# Reading an antibody interface on a bacterial Tudor domain

A lysine projects from a strand of the target toward neighbouring aspartates of the starting antibody Fv. The target is a hypervirulence-associated TUDOR domain-containing protein from the Enterobacter cloacae complex, possibly just one domain of it. Every structure and outcome here is a model's prediction, untested by experiment.

Target sequence: MEFKKGDVVTWSSQAAGSWKTKTGVITEVWEYKKQTRYTVKVDPKEGSTAKPKFYYPRTSALQKVS

Starting design: VH: QVQLQQSGAEVKKPGSSVKVSCKASGGTFDDYVVSWVRQAPGQGLEWMGGIERALDITNYAQKFQGRVTITADESTSTAYMELSSLRSEDTAVYYCAQGETFDGFRYYWGKGTLVTVSS VL: SYVLTQPPSASGTPGQRVAISCSGSNSNLLYYDVHWYQQLPGAAPKLLIYSDDDRASGVPDRFSGSNSGTSASLAISRLQSEDEADYYCAAWHIRIFLWVFGGGTKVTVL

In silico complex, binder last:
């Protein structure tokens, strides 16, 4: 499965005994040890002073939203 | 829940090496980072290095580069840390910590292994 | 090399709020997730806060974390005697698989 910069993606992971689903935008495509990796940016809620969060989910966990 | 069992305490002479093991049991995580963190008496936590088990990726803190070797055996769910050319300042509790590589970075910690370096 | 800086100590009385800062080299925490660990005497570190502001399972809501991208903070509200411990911030950089700890902050409950 292949994605590109600008794609909106979603993925789920297990945290504290429950599944969490995240949605973000791919901002970077890079290679590591013959595997394509993606940087996914998740913006904070509107009005927040927190920084954006950057994630590096497994490619197999990603699903394109749009 | 993942449980980490570390090998027992060791007493070593300066100039020798030590190899500490960390066996994981219980849990179903697909990918793990195994990190080694030490704490000298009365001191803070110091990351030594880590390995991403599924990708066989290893990184060491610059302070330990050349003296530390971190390996993993996926068939036994065991990670190893070997520190060579031991000195008295290497006396510390050595912790393994295992967590998810790419999301939900929550490390499970072993109970620690005391390594004492004395002549 | 990348360094995290914490104050060596902090104190408060029961019921008060204590905050612990964590600063990265060049005031840069933008591409780092910050985690916070509590260490009671004689024990292994225990995760309190992960990914800047998410509480670990079983951690009371009086513990909170933040990361503005230039600095991070752990806040303990309604301070209790059992909160007396060492607290470490840690930063994880996944692309280079680098895990860095701050020097720790001893919290004293007066």
């Amino acid at each position: 499965m292949e994605f590109k910069k600008g794609d909106v993606v979603t993925w789920s992971s297990q945290a504290a005994g429950s599944w969490k689903t995240k949605t973000g935008v791919i901002t970077e495509v890079w290679e590591y040890k013959k595997q394509t990796r993606y940087t996914v940016k998740v913006d904070p809620k509107e009005g927040s002073t927190a920084k954006p969060k950057f994630y590096y989910p497994r490619t197999s966990a990603l699903q394109k939203v749009s | 829940q993942v449980q980490l069992q570390q090998s027992g305490a060791e007493v070593k002479k300066p100039g020798s090496s030590v190899k500490v093991s960390c066996k994981a049991s219980g849990g179903t995580f697909d990918d793990y980072v195994v990190s080694w963190v030490r704490q000298a008496p009365g001191q803070g936590l110091e990351w030594m290095g880590g390995i991403e088990r599924a990708l066989d990726i290893t990184n060491y803190a610059q302070k330990f580069q050349g003296r530390v070797t971190i390996t993993a055996d996926e068939s036994t769910s065991t990670a190893y840390m070997e520190l060579s050319s031991l000195r008295s300042e290497d006396t510390a509790v050595y912790y393994c910590a295992q967590g998810e590589t790419f999301d939900g970075f929550r490390y499970y910690w072993g109970k620690g292994t005391l390594v004492t370096v004395s002549s | 090399s990348y360094v995290l800086t914490q104050p060596p100590s902090a104190s408060g009385t029961p019921g008060q709020r204590v905050a612990i800062s964590c600063s990265g080299s060049n005031s840069n925490l933008l591409y780092y997730d910050v985690h916070w660990y509590q260490q009671l005497p004689g024990a292994a570190p225990k995760l309190l806060i992960y990914s800047d502001d998410d509480r670990a399972s079983g951690v009371p809501d009086r513990f909170s974390g933040s990361n503005s991208g230039t600095s991070a903070s752990l806040a303990i509200s309604r301070l209790q005697s059992e909160d007396e411990a060492d607290y470490y911030c840690a930063a994880w950089h996944i692309r280079i698989f680098l895990w860095v700890f701050g020097g720790g902050t001893k919290v004293t409950v007066l």

HC and LC mark the antibody's heavy and light chains; residues with neither label belong to the target. Numbering is sequential along each chain. Each variant is built on, and compared with, the running best, initially the starting design.

## The heavy-chain loops and CDR-L3

Problem: HC Leu55, in CDR-H2, only grazes the target's Lys33, Gln35 and Arg37. Sort HC L55M into one of three bins: predicted stronger binder, weaker binder, or no change.

Solution: No change is predicted. HC Met55 rests against Lys33, but exchanging similar hydrophobic side chains here apparently gains little. The starting design stays.

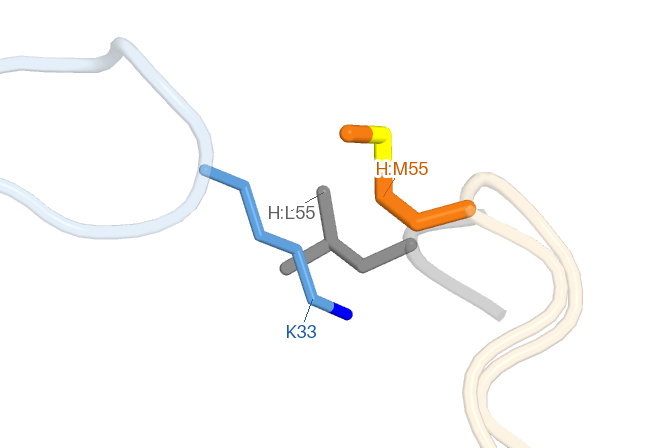
HC L55M beside Lys33, with the old side chain gray, the new one orange and the target blue. Only one of the repeated predictions is pictured each time, with dashes for its possible hydrogen bonds; the description keeps to bonds found in a majority of the models.

Problem: HC Phe102 lies against Arg37, Tyr56 and Pro57. LC Arg95 forms a salt bridge with Glu28 and contacts Trp30 and Tyr56. If HC F102L/LC R95G were the only difference from the running best, would predicted binding remain the same?

Solution: Yes, about the same, and neither mutation is kept. The pose is uncertain, so contacts cannot explain why losing a ring and a charge is tolerated.

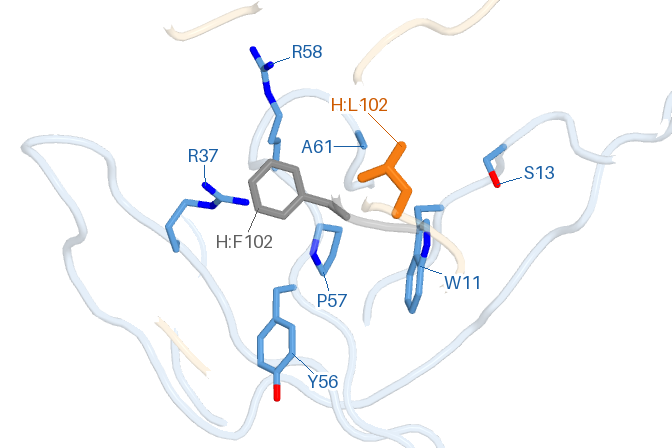
HC F102L near Arg37, Tyr56 and Pro57.

Problem: HC Asp103 hydrogen-bonds to Ser13, LC Asp54 forms a salt bridge with Lys53, and LC Arg95 pairs with Glu28. Is predicted binding impaired by HC D103W/LC D54R/LC R95Y?

Solution: Yes, impaired, and the variant is dropped. No reliable pose emerges. Placing arginine near Lys53 and removing the charge opposite Glu28 could both hurt, but neither is tested alone.

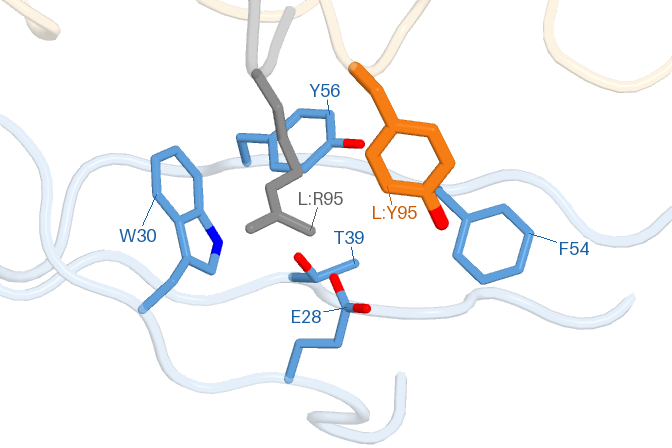
LC R95Y near Glu28, Trp30 and Tyr56.

Problem: HC Thr101, in CDR-H3, has no lasting target contact. Is the HC T101V variant predicted to bind less or more avidly than the running best?

Solution: More avidly in the model, so it becomes the running best. HC Val101 meets Tyr32; replacing a hydroxyl with a methyl probably suits that aromatic surface. Elsewhere, HC Phe102 reaches Trp30, HC Tyr107 reaches Gly17, and LC Asp33 pairs with Lys51, while LC Leu30 loses its backbone hydrogen bond to that lysine.

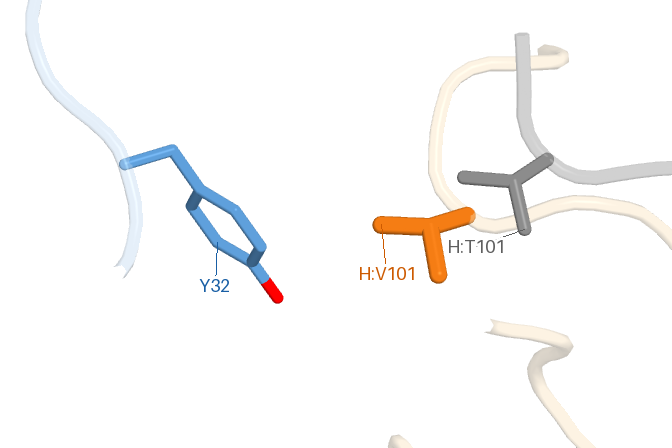
HC T101V beside the target's Tyr32.

Problem: HC Asp103 now just brushes Ala15, and LC Ile94 sits against Trp30 and Tyr56. Describe the change in predicted affinity resulting from HC D103R/LC I94K.

Solution: Predicted affinity falls, and both mutations are discarded. The pose is unresolved, though added positive charge plausibly suits this lysine-rich target poorly.

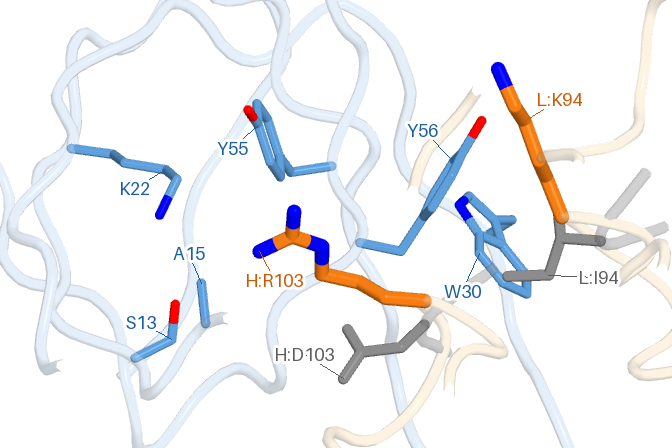
LC I94K and HC D103R with Ser13, Ala15, Trp30 and Tyr56.

## Around the target's lysines and alanines

Problem: HC Asp31 forms a salt bridge with Arg58, and LC Asp53 with Lys53. LC Tyr50, in the framework, touches Ala16 and Lys20. Sort HC D31G/LC Y50W/LC D53E by predicted binding: stronger, weaker or unchanged.

Solution: Weaker in the prediction, so the running best stands. Without a dependable pose, the missing HC carboxylate and the bulkier LC ring are only suspects.

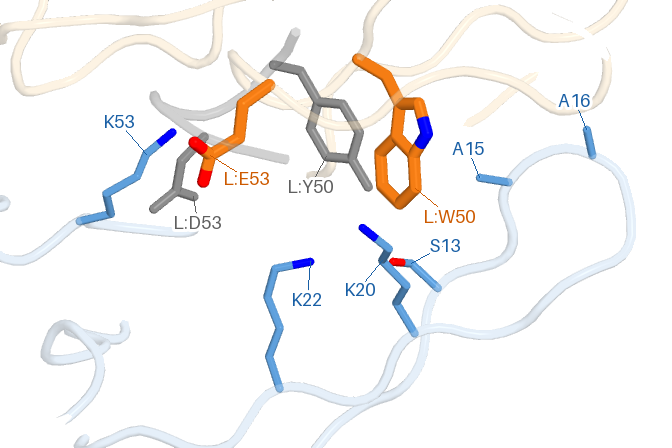
LC Y50W and LC D53E with Ala16, Lys20 and Lys53.

Problem: HC Phe105 covers Ala15 and Ala16, while LC Tyr31 skims Phe54. With HC F105R/LC Y31P as the only difference, would predicted binding remain the same?

Solution: No, it would decrease sharply, and the pair is rejected. The model cannot place this variant confidently. Arginine may match the nonpolar alanines badly, and proline may distort CDR-L1.

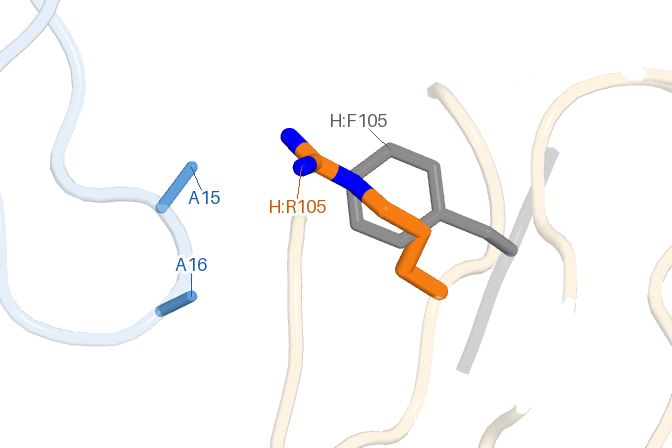
HC F105R near Ala15 and Ala16.

Problem: In CDR-L1, LC Leu30 leans on Lys51. LC Asp33 forms a salt bridge with Lys51 and hydrogen-bonds to the Phe54 backbone. Is predicted binding impaired by LC L30E/LC D33N?

Solution: Not at all; it is enhanced, and both mutations carry forward. LC Glu30 makes a backbone hydrogen bond to Lys51, and LC Asn33 keeps the Phe54 bond without the salt bridge.

The pose also shifts: HC Glu52 pairs with Arg37, HC Thr58 makes a backbone hydrogen bond to Lys33, and HC Leu55 moves from Lys33 to Gln35. HC Phe102 leaves Trp30 and Tyr32. The benefit may come from this wider rearrangement.

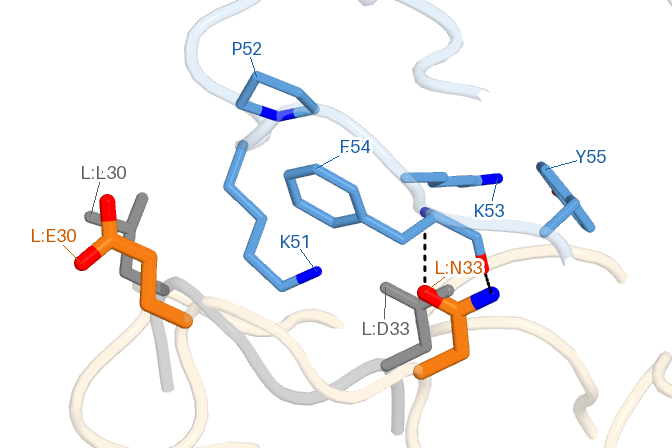
LC D33N and LC L30E along Lys51, Lys53 and Phe54.

## CDR-L3, CDR-L1 and CDR-H2

Problem: LC Ile94 contacts Trp30 and Tyr56, and LC Arg95 pairs with Glu28. Should the model's LC I94A/LC R95K variant bind less or more avidly than the running best?

Solution: More avidly, by prediction, making it the new running best. LC Ala94 still touches both rings, while LC Lys95 keeps the salt bridge and lies against Trp30. HC Ile57 gains contact with Tyr32 as HC Asn59 loses a hydrogen bond to it. Slimmer side chains may let CDR-L3 settle better, though neither mutation earns separate credit.

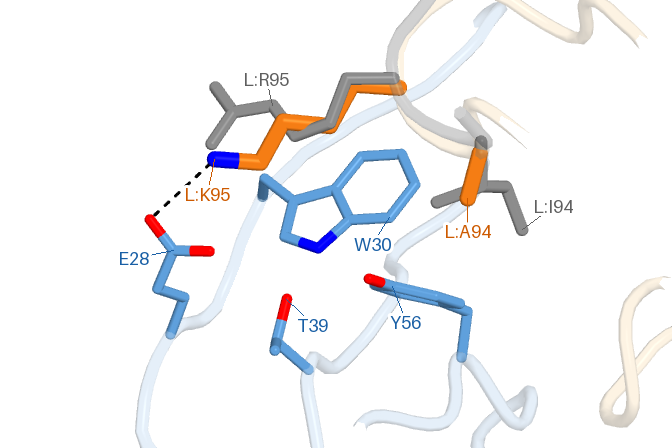
LC R95K and LC I94A with Glu28, Trp30 and Tyr56.

Problem: LC Leu29 makes only glancing contact with Lys51. How does LC L29E change predicted affinity?

Solution: Predicted affinity falls, so leucine stays. LC Glu29 finds no steady partner, and HC Phe102 loses contact with Ala61. The leucine may help support its own loop; a lysine nearby does not guarantee a salt bridge.

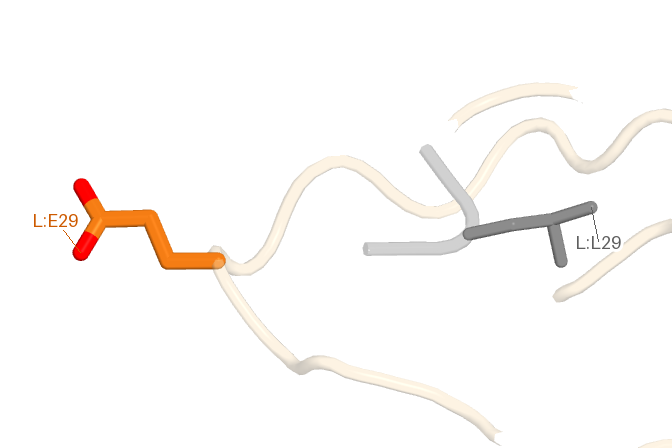
LC L29E, with no target residue close enough to draw.

Problem: HC Ile57 rests on Tyr32. LC Ser51 touches Lys53 and makes a backbone hydrogen bond to it. Which predicted bin fits HC I57Y/LC S51E: stronger binder, weaker binder, or no change?

Solution: A weaker binder is predicted, and neither is retained. HC Tyr57 adds packing and a hydrogen bond with the Lys33 backbone, and LC Glu51 adds both kinds of contact with Tyr55. HC Phe102 and LC Tyr50 gain contacts too. However, HC Glu100 loses Ser13 and the Gln14 backbone, and HC Leu55 loses Gln35. These losses may outweigh the gains.

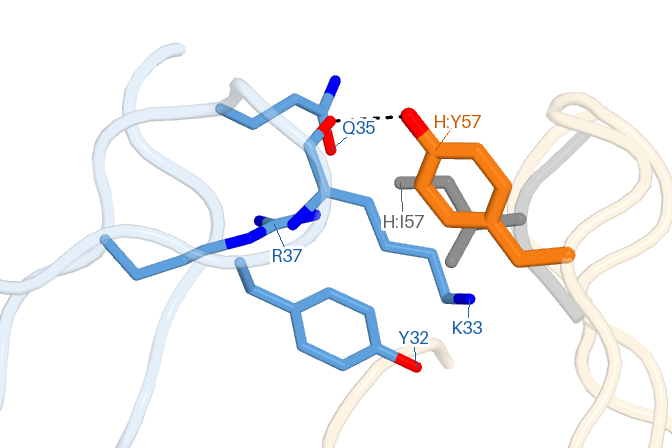
HC I57Y with Tyr32, Lys33 and Gln35.

Problem: HC Ile57 again starts against Tyr32, which LC Ile96 only brushes. If HC I57T/LC I96L were the sole difference, would predicted binding remain the same?

Solution: Yes, roughly, so the running best is unchanged. HC Thr57 touches Tyr32 and Lys33, while LC Leu96 has no steady contact. Threonine's branched shape may be an adequate substitute for isoleucine.

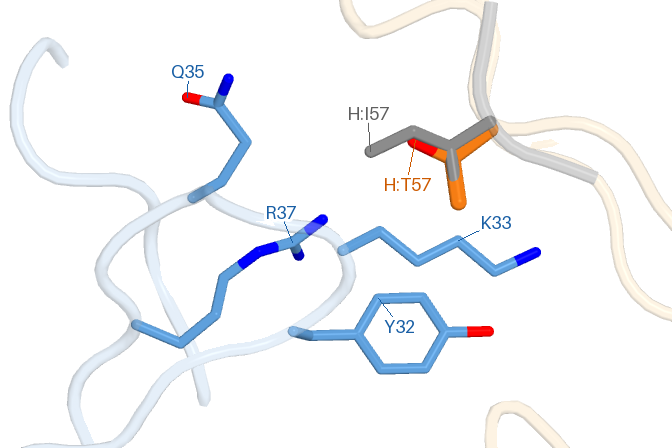
HC I57T beside Tyr32 and Lys33.

## CDR-H3 and its neighbours

Problem: HC Leu55 contacts Gln35, HC Phe102 contacts Pro57 and Ala61, and LC Ala56 grazes Ala16. Does HC L55Y/HC F102V/LC A56P impair predicted binding?

Solution: No, it enhances it, and this becomes the running best. HC Tyr55 stays against Gln35, and LC Pro56 settles on Ala16. HC Val102 nestles among Trp11, Tyr56 and Pro57, forming a backbone-to-backbone hydrogen bond with Tyr56. A smaller side chain may let the main chains approach, but the mutations share the credit.

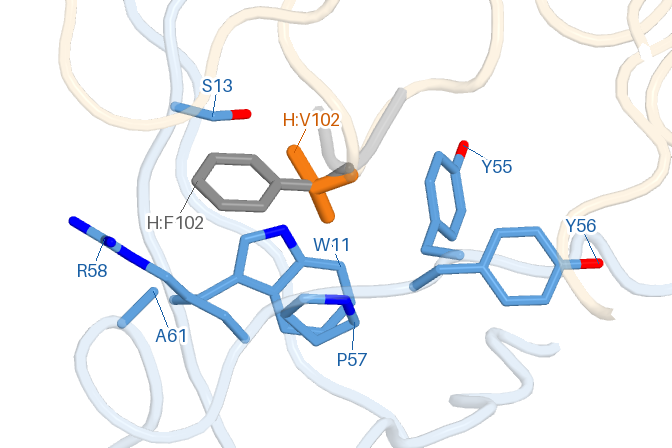
HC F102V among Trp11, Tyr56 and Pro57.

Problem: HC Asp31 touches Arg58 and forms a salt bridge with it, HC Thr58 makes a backbone hydrogen bond to Lys33, and HC Val102 sits as just described. Is HC D31W/HC T58W/HC V102L expected to bind less or more avidly than the running best?

Solution: Less avidly in the model, so it is set aside. HC Trp58 keeps the backbone bond, but HC Trp31 has no stable contact. HC Leu102 lies against Pro57 and Arg58, giving up Trp11 and Tyr56. LC Tyr31 gains a backbone hydrogen bond to Tyr56, which apparently does not compensate.

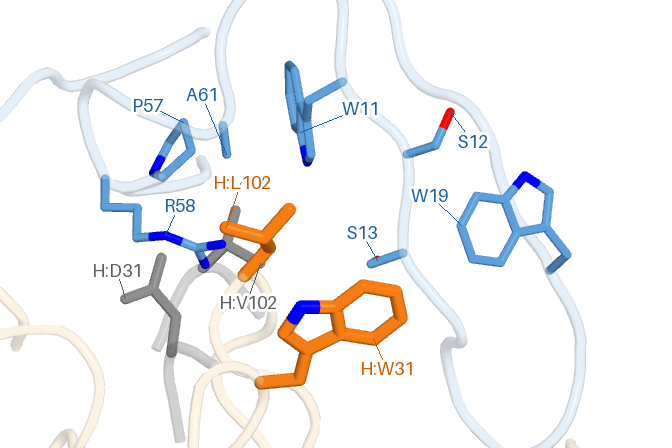
HC V102L and HC D31W with Trp11, Pro57 and Arg58.

Problem: HC Phe105 covers Ala15 and Ala16, and HC Tyr108 skims Gln14 and Gly17. Describe the change in predicted affinity from HC F105M/HC Y108F.

Solution: Predicted affinity holds about steady, and the pair is not adopted. HC Met105 still covers both alanines, suggesting that a ring is optional. HC Phe108 has no steady contact, while HC Tyr32 gains a hydrogen bond to Gln14 and HC Asp103 reaches Tyr55.

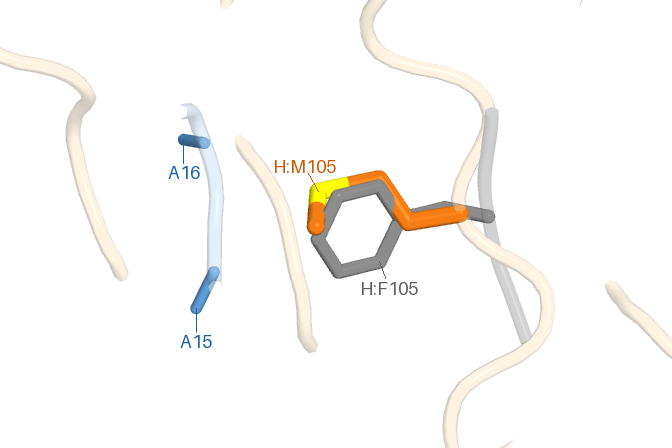
HC F105M over Ala15 and Ala16.

Problem: HC Phe105 lies on the alanines, and LC Ile96 brushes Tyr32. Sort HC F105A/LC I96L as a predicted stronger binder, weaker binder, or no change.

Solution: Weaker, the model predicts, and it is dropped. LC Leu96 still brushes Tyr32, but HC Ala105 loses steady contact, probably being too short. HC Glu100 loses its Gln14 backbone bond, HC Tyr107 trades Gly17 for Ala15, and HC Asp103 reaches Tyr55.

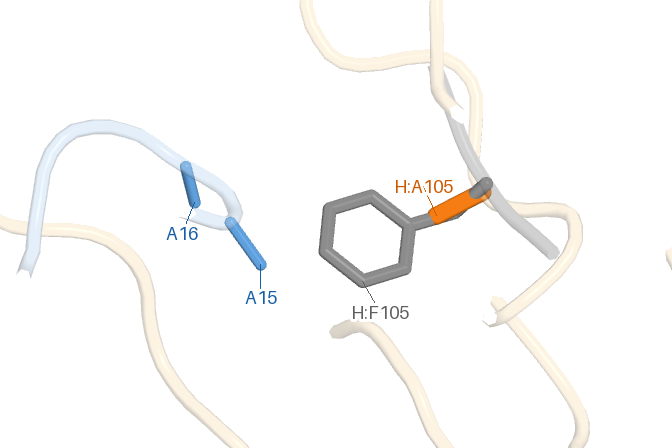
HC F105A near Ala15 and Ala16.

Problem: HC Tyr55 contacts Gln35, HC Thr58 makes a backbone hydrogen bond to Lys33, and LC Phe97 rests on Tyr32. Would predicted binding remain the same with HC Y55H/HC T58Y/LC F97Y?

Solution: Yes, about the same, so nothing carries forward. All these contacts persist, and HC His55 adds a hydrogen bond to Gln35. The bond at HC position 58 probably survives because it uses the main chain.

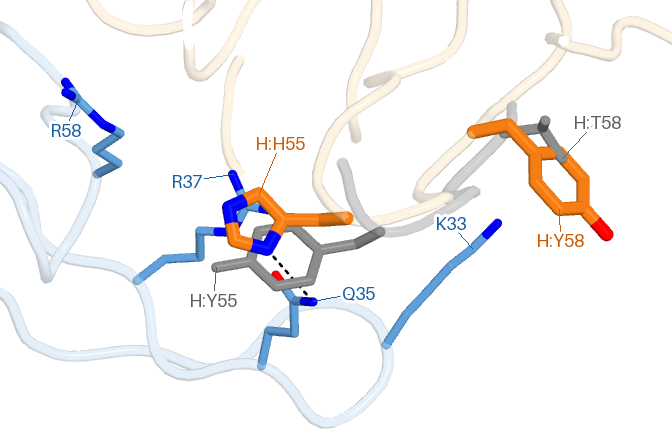
HC Y55H and HC T58Y with Lys33 and Gln35.

Problem: HC Phe105 still covers Ala15 and Ala16. Is predicted binding impaired by HC F105A alone?

Solution: Yes, impaired, and phenylalanine stays. The alanine contacts vanish, and the neighbours rearrange just as they do when LC I96L is included. Shortening this side chain is enough to lower predicted affinity, probably by leaving the nonpolar patch uncovered.

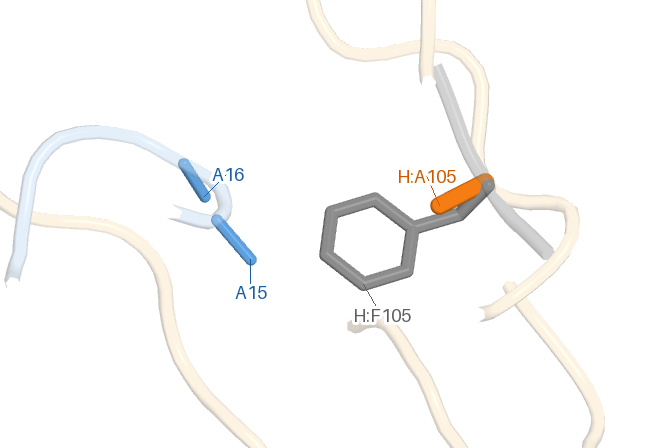
HC F105A, as a single mutation, near Ala15 and Ala16.

## The whole interface

The overall best carries HC L55Y/T101V/F102V and LC L30E/D33N/A56P/I94A/R95K. It is predicted to bind far better than the starting design, with a confidently modelled interface.

Final design: VH: QVQLQQSGAEVKKPGSSVKVSCKASGGTFDDYVVSWVRQAPGQGLEWMGGIERAYDITNYAQKFQGRVTITADESTSTAYMELSSLRSEDTAVYYCAQGEVVDGFRYYWGKGTLVTVSS VL: SYVLTQPPSASGTPGQRVAISCSGSNSNLEYYNVHWYQQLPGAAPKLLIYSDDDRPSGVPDRFSGSNSGTSASLAISRLQSEDEADYYCAAWHAKIFLWVFGGGTKVTVL

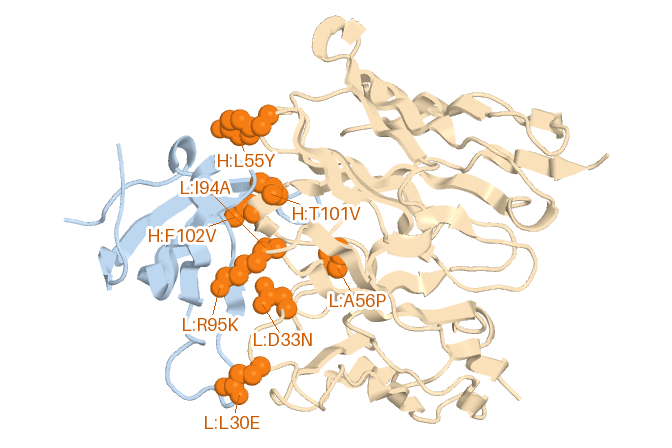
The final complex, with the target pale blue, the binder pale orange and the changed side chains as orange spheres.

The predictions favor a large hydrophobic side chain at HC 105, over Ala15 and Ala16, and compact ones at HC 102, against Trp11, Tyr56 and Pro57, and LC 94, against Trp30 and Tyr56. Valine is preferred to threonine at HC 101, although its Tyr32 contact does not persist in the final model. There, HC Ile57 and LC Phe97 cover that ring.

Modelled charges are complementary: LC Asp52 meets Lys51, LC Asp53 and LC Asp54 meet Lys53, HC Glu52 meets Arg37, HC Asp31 meets Arg58, and LC Lys95 meets Glu28. Hydrogen bonds from HC Glu100, HC Val102 and LC Asn33 to the target's backbone also look worth preserving.

The predictions disfavor alanine at HC 105 and glutamate at LC 29. Less certainly, because the mutations come in groups, they argue against extra positive charge, removing HC Asp31, and larger side chains that win local contacts while displacing others.